Swapping side chains on a nanobody against ribosomal protein uS10

The starting design is a 121-residue nanobody that sits along an exposed strand of its target, the small ribosomal subunit protein uS10, and reaches over the neighboring helix. Every structure and binding outcome here is computed, not measured.

The target sequence: MQNQRIRIRLKAFDHRLIDQATAEIVETAKRTGAQVRGPIPLPTRKERFTVLISPHVNKDARDQYEIRTHLRLVDIVEPTEKTVDALMRLDLAAGVDVQISLG

The starting nanobody: DVQLVESGGGLVQPGGSLRLSCAASGFTFSLQLMGWFRQAPGKEREFIGAIGAKKSIEYYEVSEKGRFTISRDNSKNTLYLQMNSLRPEDTAVYYCAADRELKGLYEYDYWGQGTLVTVSS

This is the structural model for those sequences.
Amino acid sequence: MQNQRIRIRLKAFDHRLIDQATAEIVETAKRTGAQVRGPIPLPTRKERFTVLISPHVNKDARDQYEIRTHLRLVDIVEPTEKTVDALMRLDLAAGVDVQISLG
Amino acid sequence: DVQLVESGGGLVQPGGSLRLSCAASGFTFSLQLMGWFRQAPGKEREFIGAIGAKKSIEYYEVSEKGRFTISRDNSKNTLYLQMNSLRPEDTAVYYCAADRELKGLYEYDYWGQGTLVTVSS
């Protein structure tokens, strides 16, 4: 992978899970001899929606819910032959999605 | 006996979409790293990307601005490749592959027979 970088995008609804997974990814990449840049927290995506508690109650009794998607970016510089293979075999906690691309 | 069977190929116009399927049998699908490859006429087989056994980790070498997406349904023992915004240079035979012997991301021990995708106006 001459002059290539690998970009790793992580997302999760739980900031503790994403930080734990990010650390695991960084540690694994370093163990394979790659250089790591980041992690960089990206802006948290927020989605808000309103749910009426009851149609027969005062509309002032509404609940507003928010779903937060946490994002992290990690760049791997000079990945070795085994870097991506080791990353693909990680057993990350449920609720963390990882996309790795040759960039 | 391990079997991988690709389907969903065909003729499509530039800008179109196809979803390829790879039906797997003869092994524990949910435990295997799975990959997609393609081979255009007169060219070497090209690695597109892979998806981890637990599907939370996806890797792409043919990045193409997210035009290709790999997914899997472990309940149906099926691997998928969604291809959008297809171009004539995407014309190739597409293969799925399984890494049962843990040979690594670029070497797979079981292969399907392939499904032809032709992108032409």

Residues are numbered sequentially along each chain, not by an antibody scheme. The binder's CDR2 loop and adjoining framework pair with the target strand, backbone to backbone: Ser56, Glu58 and Tyr60 hydrogen-bond along target Val98, Ile100 and Leu102. Binder Ile57 and Tyr59 cover a hydrophobic patch that includes target Val84, Met88 and Ile100. Binder Lys54 and Asp99 form salt bridges with target Asp91 and Arg89, respectively. Each round makes swaps in the best nanobody so far, called the parent.

Round 1 tries Ser56→Arg and Asp99→Lys, and the predicted binding verdict is neutral. Arg56 keeps the backbone bond to target Val98 and adds contact with target Ala94. Position 99 trades its salt bridge with target Arg89 for one with target Asp85, and nearby CDR3 contacts rearrange. Gains and losses may cancel, and the parent stays.

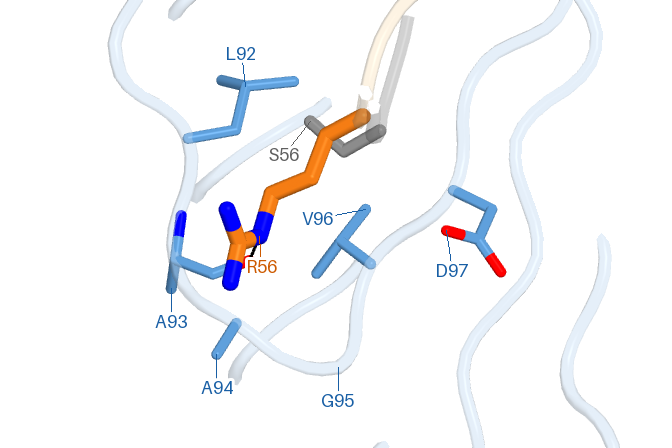
Ser56→Arg near target Ala93 and Ala94, with the old side chain gray, the new one orange and target residues blue. In every panel, a dashed line is a polar contact in that particular model; the description keeps to bonds found in a majority of the models.

Round 2 combines Ile57→Met, Leu102→Glu, Leu105→Tyr and Tyr106→Phe. The computed binding outlook is negative. In the parent, Ile57 nestles among target Met88, Leu90, Leu92, Val98 and Ile100. Disturbing that fit could be costly, but the variant cannot be placed reliably, so the cause stays open.

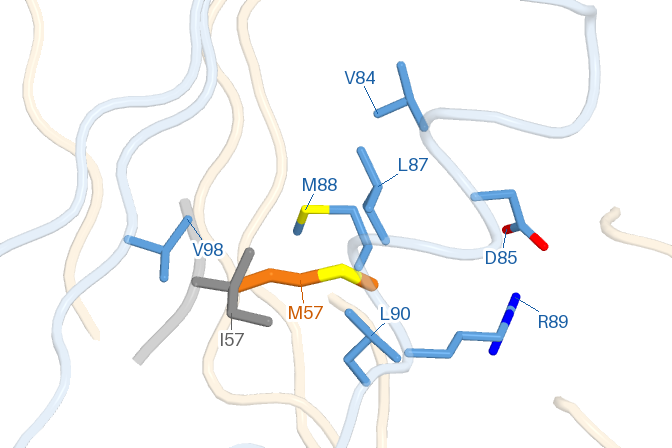
Ile57→Met, overlaid on the parent's pose, near target Met88, Leu90 and Val98.

In round 3, the variant with Gly52→Ser, Ser56→Arg, Glu58→Thr and Lys103→Arg is predicted to perform better than the parent. Ser52 rests against target Met88, which glycine only grazed, and Arg56 lies across target Ala93 and Ala94. Thr58 keeps the strand pairing and adds a hydrogen bond to the backbone of target Val98; threonine also generally suits strands. Position 103 has no lasting contact either way. No swap can take the credit alone, and all four carry forward.

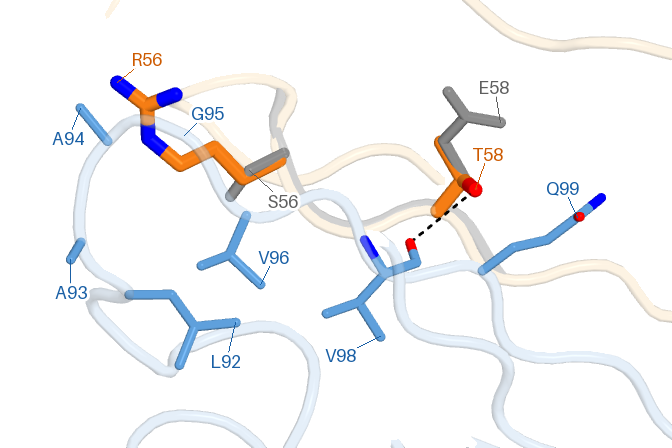
Ser56→Arg and Glu58→Thr beside target Ala93, Ala94, Val98 and Gln99.

For round 4, calculations indicate that Tyr59→Arg with Leu102→Phe strongly disfavors complex formation. Tyr59 had covered target Val84, Met88 and Ile100, while binder Leu102 lay against target Arg89. No dependable pose emerges, though putting a charge on the hydrophobic patch is a plausible problem.

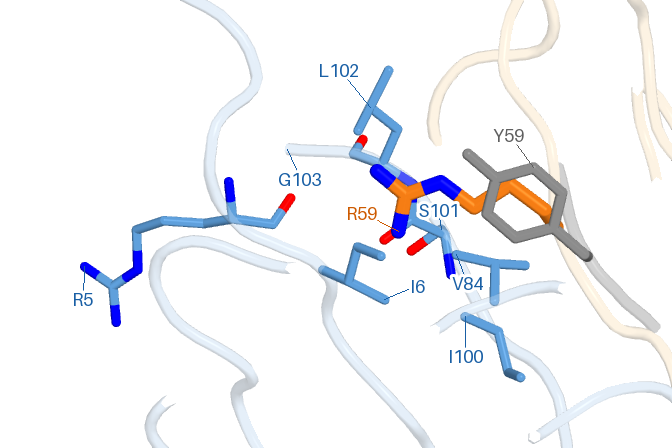
Tyr59→Arg, superimposed on the parent's pose, near target Val84 and Ile100.

Round 5 makes just Lys55→Gly, and the modelled verdict is favorable. Neither residue holds a steady contact with the target, but neighboring Arg56 gains a hydrogen bond to the backbone of target Leu92. Glycine's flexibility may let the loop settle so that the arginine can reach. This becomes the parent.

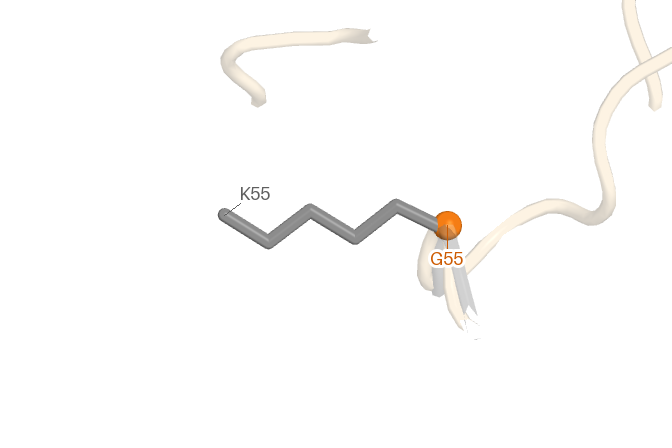
Lys55→Gly, with no target residue near enough to draw.

Round 6 brings Leu33→Ile, with a predicted binding outlook that is neutral. Isoleucine keeps the contact with target Met88 and adds target Arg89. Meanwhile, binder Leu105 gains target Met88 but loses its backbone hydrogen bond to target Asp85. It looks like an even trade, and Leu33 stays.

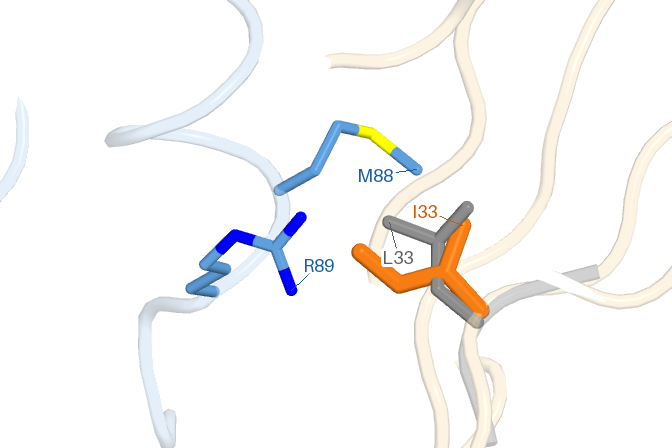
Leu33→Ile beside target Met88 and Arg89.

In round 7, the Ile51→Met and Tyr59→His variant is expected to perform far worse than the parent. Position 51 still only brushes target Met88, and histidine touches the same residues as tyrosine. However, binder Lys54 loses its salt bridge, and binder Tyr60 loses its backbone bond to target Leu102. The smaller, more polar ring may seat the whole segment less well, though Met51 could contribute.

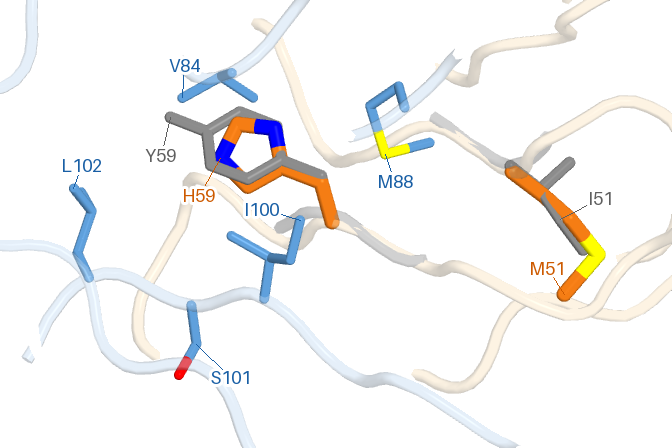
Tyr59→His and Ile51→Met with target Val84, Met88 and Ile100.

For round 8, calculations indicate that the binder swap Leu102→Asp is neutral toward complex formation. Leucine makes only glancing contact with target Arg89 in this parent, whereas aspartate forms a salt bridge with it. The cost of pulling water away from both charges may offset their attraction. The swap is not kept.

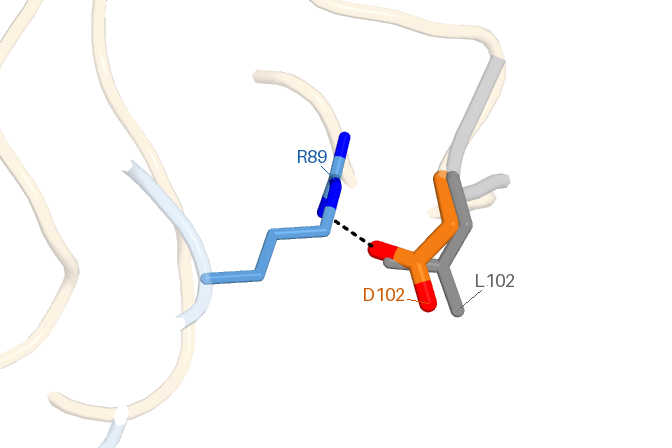
Binder Leu102→Asp next to target Arg89.

Round 9 tries Gln32→Arg, Ser52→Gly, Gly55→Lys and Arg56→Ser, and the predicted verdict is unfavorable. Gly52 loosens the contact with target Met88. Ser56 keeps the strand pairing but gives up target Leu92, Ala93 and Ala94, while position 32 remains without a stable partner. Undoing round 5 and part of round 3 probably explains the drop.

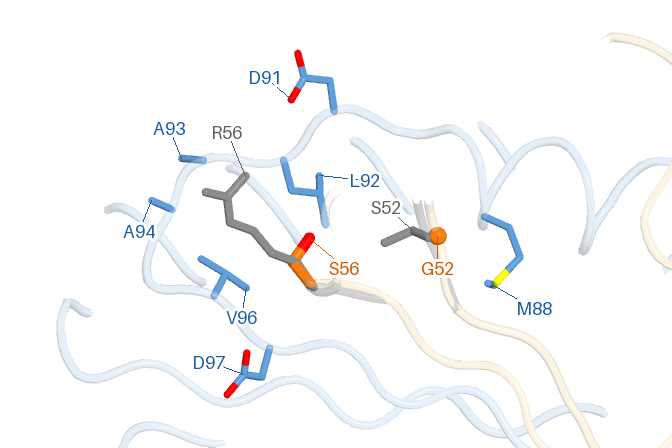
Arg56→Ser and Ser52→Gly near target Met88, Leu92, Ala93 and Ala94.

Round 10 combines Leu33→Glu, Arg56→Thr, Ile57→Leu and Leu105→Asn. The computed outlook is strongly negative. The parent's Leu33 and Leu105 touch target Met88 and Val84, respectively, and polar replacements may suit those greasy side chains poorly. With CDR2 also altered and no trustworthy pose, that remains a guess.

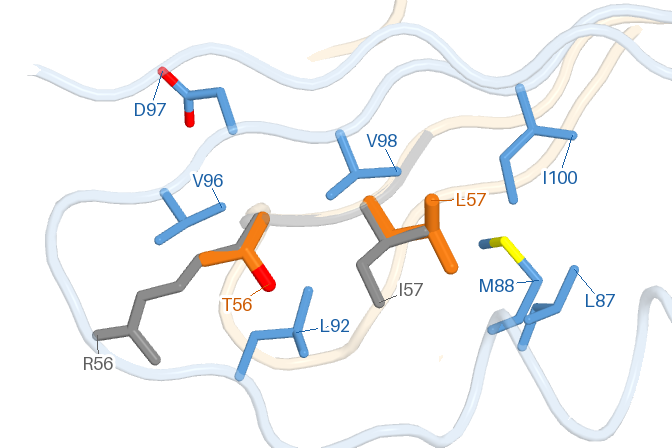
Ile57→Leu and Arg56→Thr, overlaid on the parent's pose, near target Met88, Leu92 and Val98.

In round 11, the Leu31→Ser and Asp99→Lys variant is predicted to outperform the parent. Position 31 has no regular target contact before or after, and Lys99 gives up the salt bridge with target Arg89. Binder Leu105 picks up target Glu81 and loses its hydrogen bond to target Asp85. These contacts do not readily explain the gain, but both swaps carry forward.

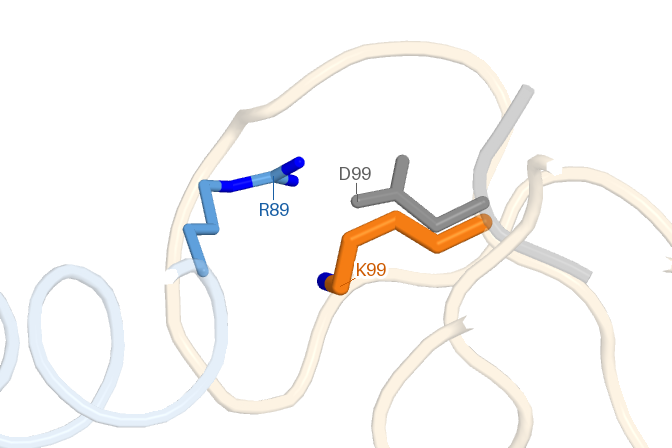
Asp99→Lys beside target Arg89.

For round 12, calculations indicate that Leu105→Ile with Tyr106→Phe disfavors complex formation. Ile105 keeps target Val84 but exchanges target Glu81 for Met88, while Phe106 keeps target Glu81 and adds Met1. The altered branching or the missing hydroxyl may matter, but the contacts give no clear reason.

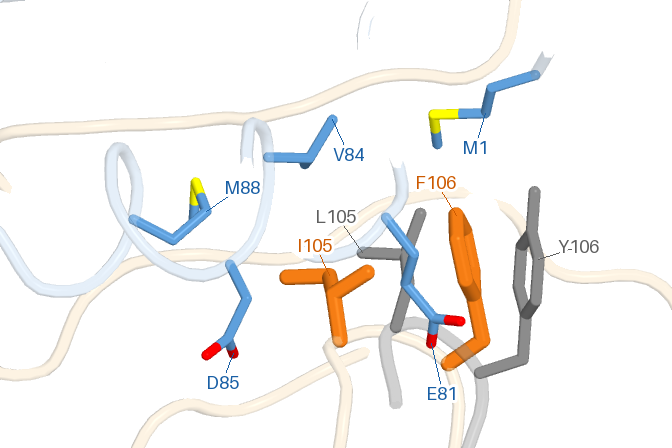
Leu105→Ile and Tyr106→Phe among target Met1, Glu81, Val84 and Met88.

Round 13 pairs Leu33→Tyr with Tyr59→Asp, and the modelled verdict is strongly unfavorable. Tyr33 adds a hydrogen bond to target Asp85, but Asp59 no longer reaches target Val84 or Met88. Binder Ile57 also loses target Met88, and binder Leu105 loses target Val84. New polar contacts apparently cannot make up for thinner coverage of the hydrophobic patch.

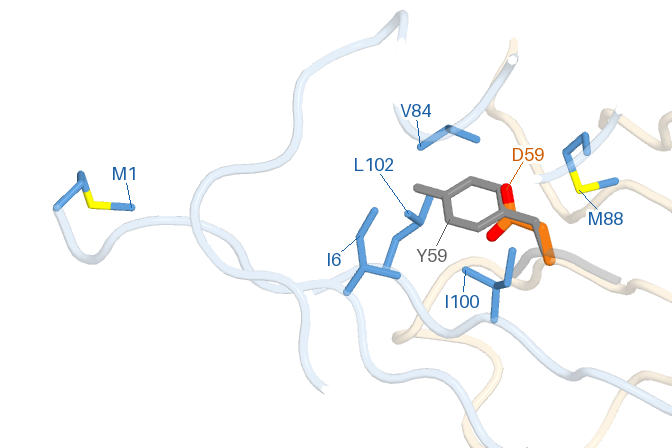
Tyr59→Asp with target Val84, Met88, Ile100 and Leu102.

Round 14 makes only Thr58→Tyr. The predicted binding outlook is sharply negative. Threonine sat in the middle of the paired strand, its hydroxyl bonded to the backbone of target Val98. The variant has no reliable pose, but a bulky ring probably cannot reproduce that close fit.

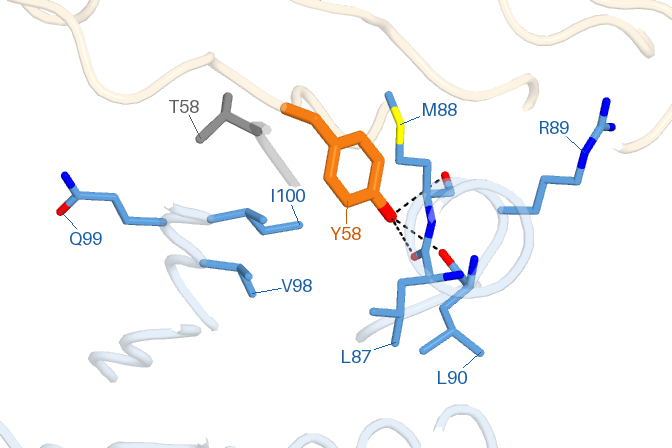
Thr58→Tyr near target Val98, Gln99 and Ile100.

In round 15, the variant with Gln32→Tyr, Leu33→Ile, Arg56→Ser and Lys99→Asp is expected to fall far below the parent. Asp99 regains its salt bridge with target Arg89, but Ser56 lets go of target Leu92, Ala93 and Ala94, and binder Tyr59 slips off target Met88. Ile33 was neutral on its own earlier, so suspicion falls mainly on the other swaps.

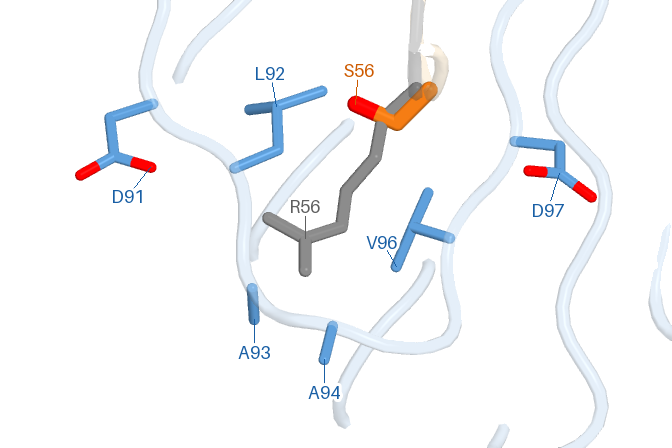
Arg56→Ser beside target Leu92, Ala93 and Ala94.

For round 16, calculations indicate that Ala50→Arg, Lys54→Glu, Thr58→His and Leu105→Lys together strongly disfavor the complex. Arg50 gains a salt bridge with target Asp85, but Glu54 loses the one with target Asp91, whose charge it now shares. His58 keeps the strand pairing without threonine's extra bond, and Lys105 leaves target Glu81 and Val84. The losses seem to outweigh the new bridge.

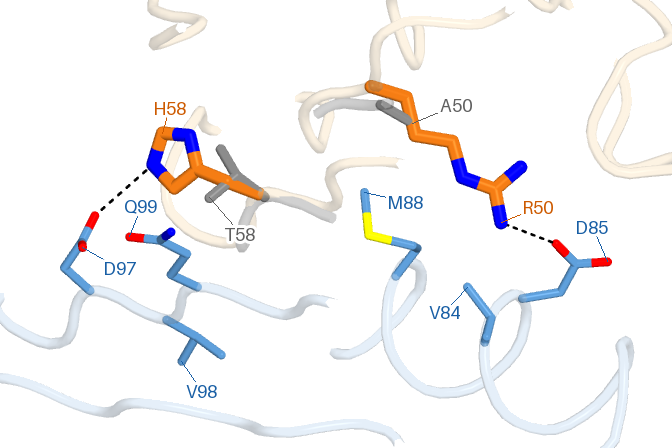
Thr58→His and Ala50→Arg with target Asp85, Met88 and Val98.

Round 17 tries Ser31→Leu, Gln32→Tyr, Arg56→Ser and Lys99→Asp, and the computed verdict is strongly unfavorable. Positions 31 and 32 still hold no steady contact. Ser56 again drops arginine's grip on the target loop, and binder Leu105 loses target Glu81. Undoing round 11 probably adds to the cost, despite the restored bridge to target Arg89.

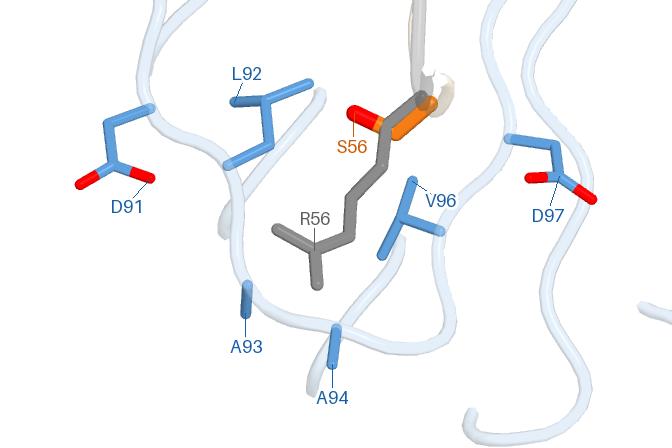
Arg56→Ser near the target loop from Asp91 to Ala94.

Round 18 pairs Ser52→Val with Leu105→Tyr. The modelled binding outlook is very negative. In the parent, Ser52 just skims target Met88, and Leu105 rests on target Glu81 and Val84. The larger replacements may crowd the helix, though there is no credible pose to check.

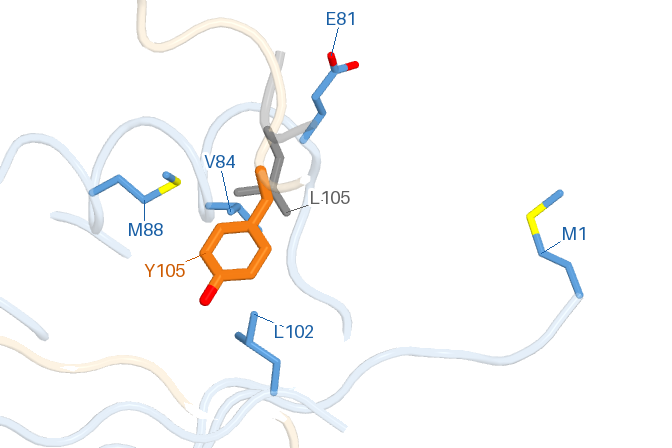
Leu105→Tyr, superimposed on the parent's pose, near target Glu81, Val84 and Met88.

In round 19, the Arg56→Lys and Gly104→Asp variant is predicted to perform far worse than the parent. Lysine keeps the charge and the strand pairing but loses target Leu92, Ala93 and Ala94, suggesting that arginine's flat, hydrogen-bonding tip matters. Asp104 may also be repelled by target Glu81, which glycine had grazed and which binder Leu105 now loses.

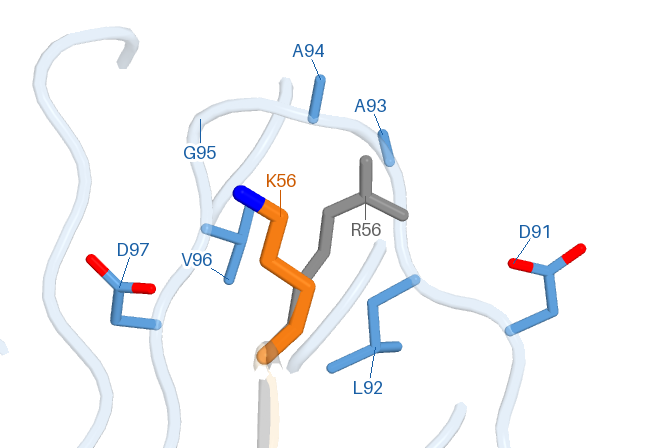
Arg56→Lys beside target Leu92, Ala93 and Ala94.

The best design overall is the one from round 11: DVQLVESGGGLVQPGGSLRLSCAASGFTFSSQLMGWFRQAPGKEREFIGAISAKGRITYYEVSEKGRFTISRDNSKNTLYLQMNSLRPEDTAVYYCAAKRELRGLYEYDYWGQGTLVTVSS

It carries Leu31→Ser, Gly52→Ser, Lys55→Gly, Ser56→Arg, Glu58→Thr, Asp99→Lys and Lys103→Arg. Its predicted binding is far better than the starting design's, and its interface is modelled with confidence.

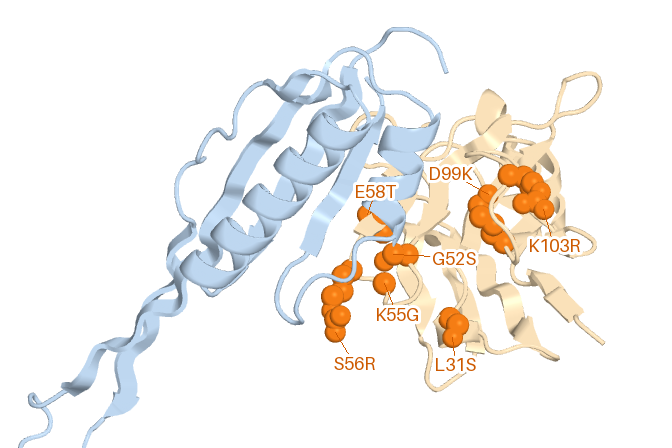
The final complex, with the target pale blue, the binder pale orange and side chains that differ from the start as orange spheres.

The predictions favor a binder that pairs its backbone with the target strand from Val98 to Leu102 and covers the adjacent hydrophobic patch with Ile57 and Tyr59, supported by Leu105 and by leucine or isoleucine at 33. On the binder, they also favor a compact threonine at 58, arginine at 56 reaching the target's Leu92 to Ala94 loop, and glycine beside it at 55. The best design keeps a small serine at 52 and a positive Lys54 facing target Asp91.

They disfavor ring side chains at binder position 58, charged residues or histidine at 59, and replacing Arg56, Ile57 or Leu105, although most of that evidence comes from combined swaps. Added salt bridges to target Asp85 or Arg89 bring no evident predicted gain, and do not appear worth any loss of strand pairing or hydrophobic cover.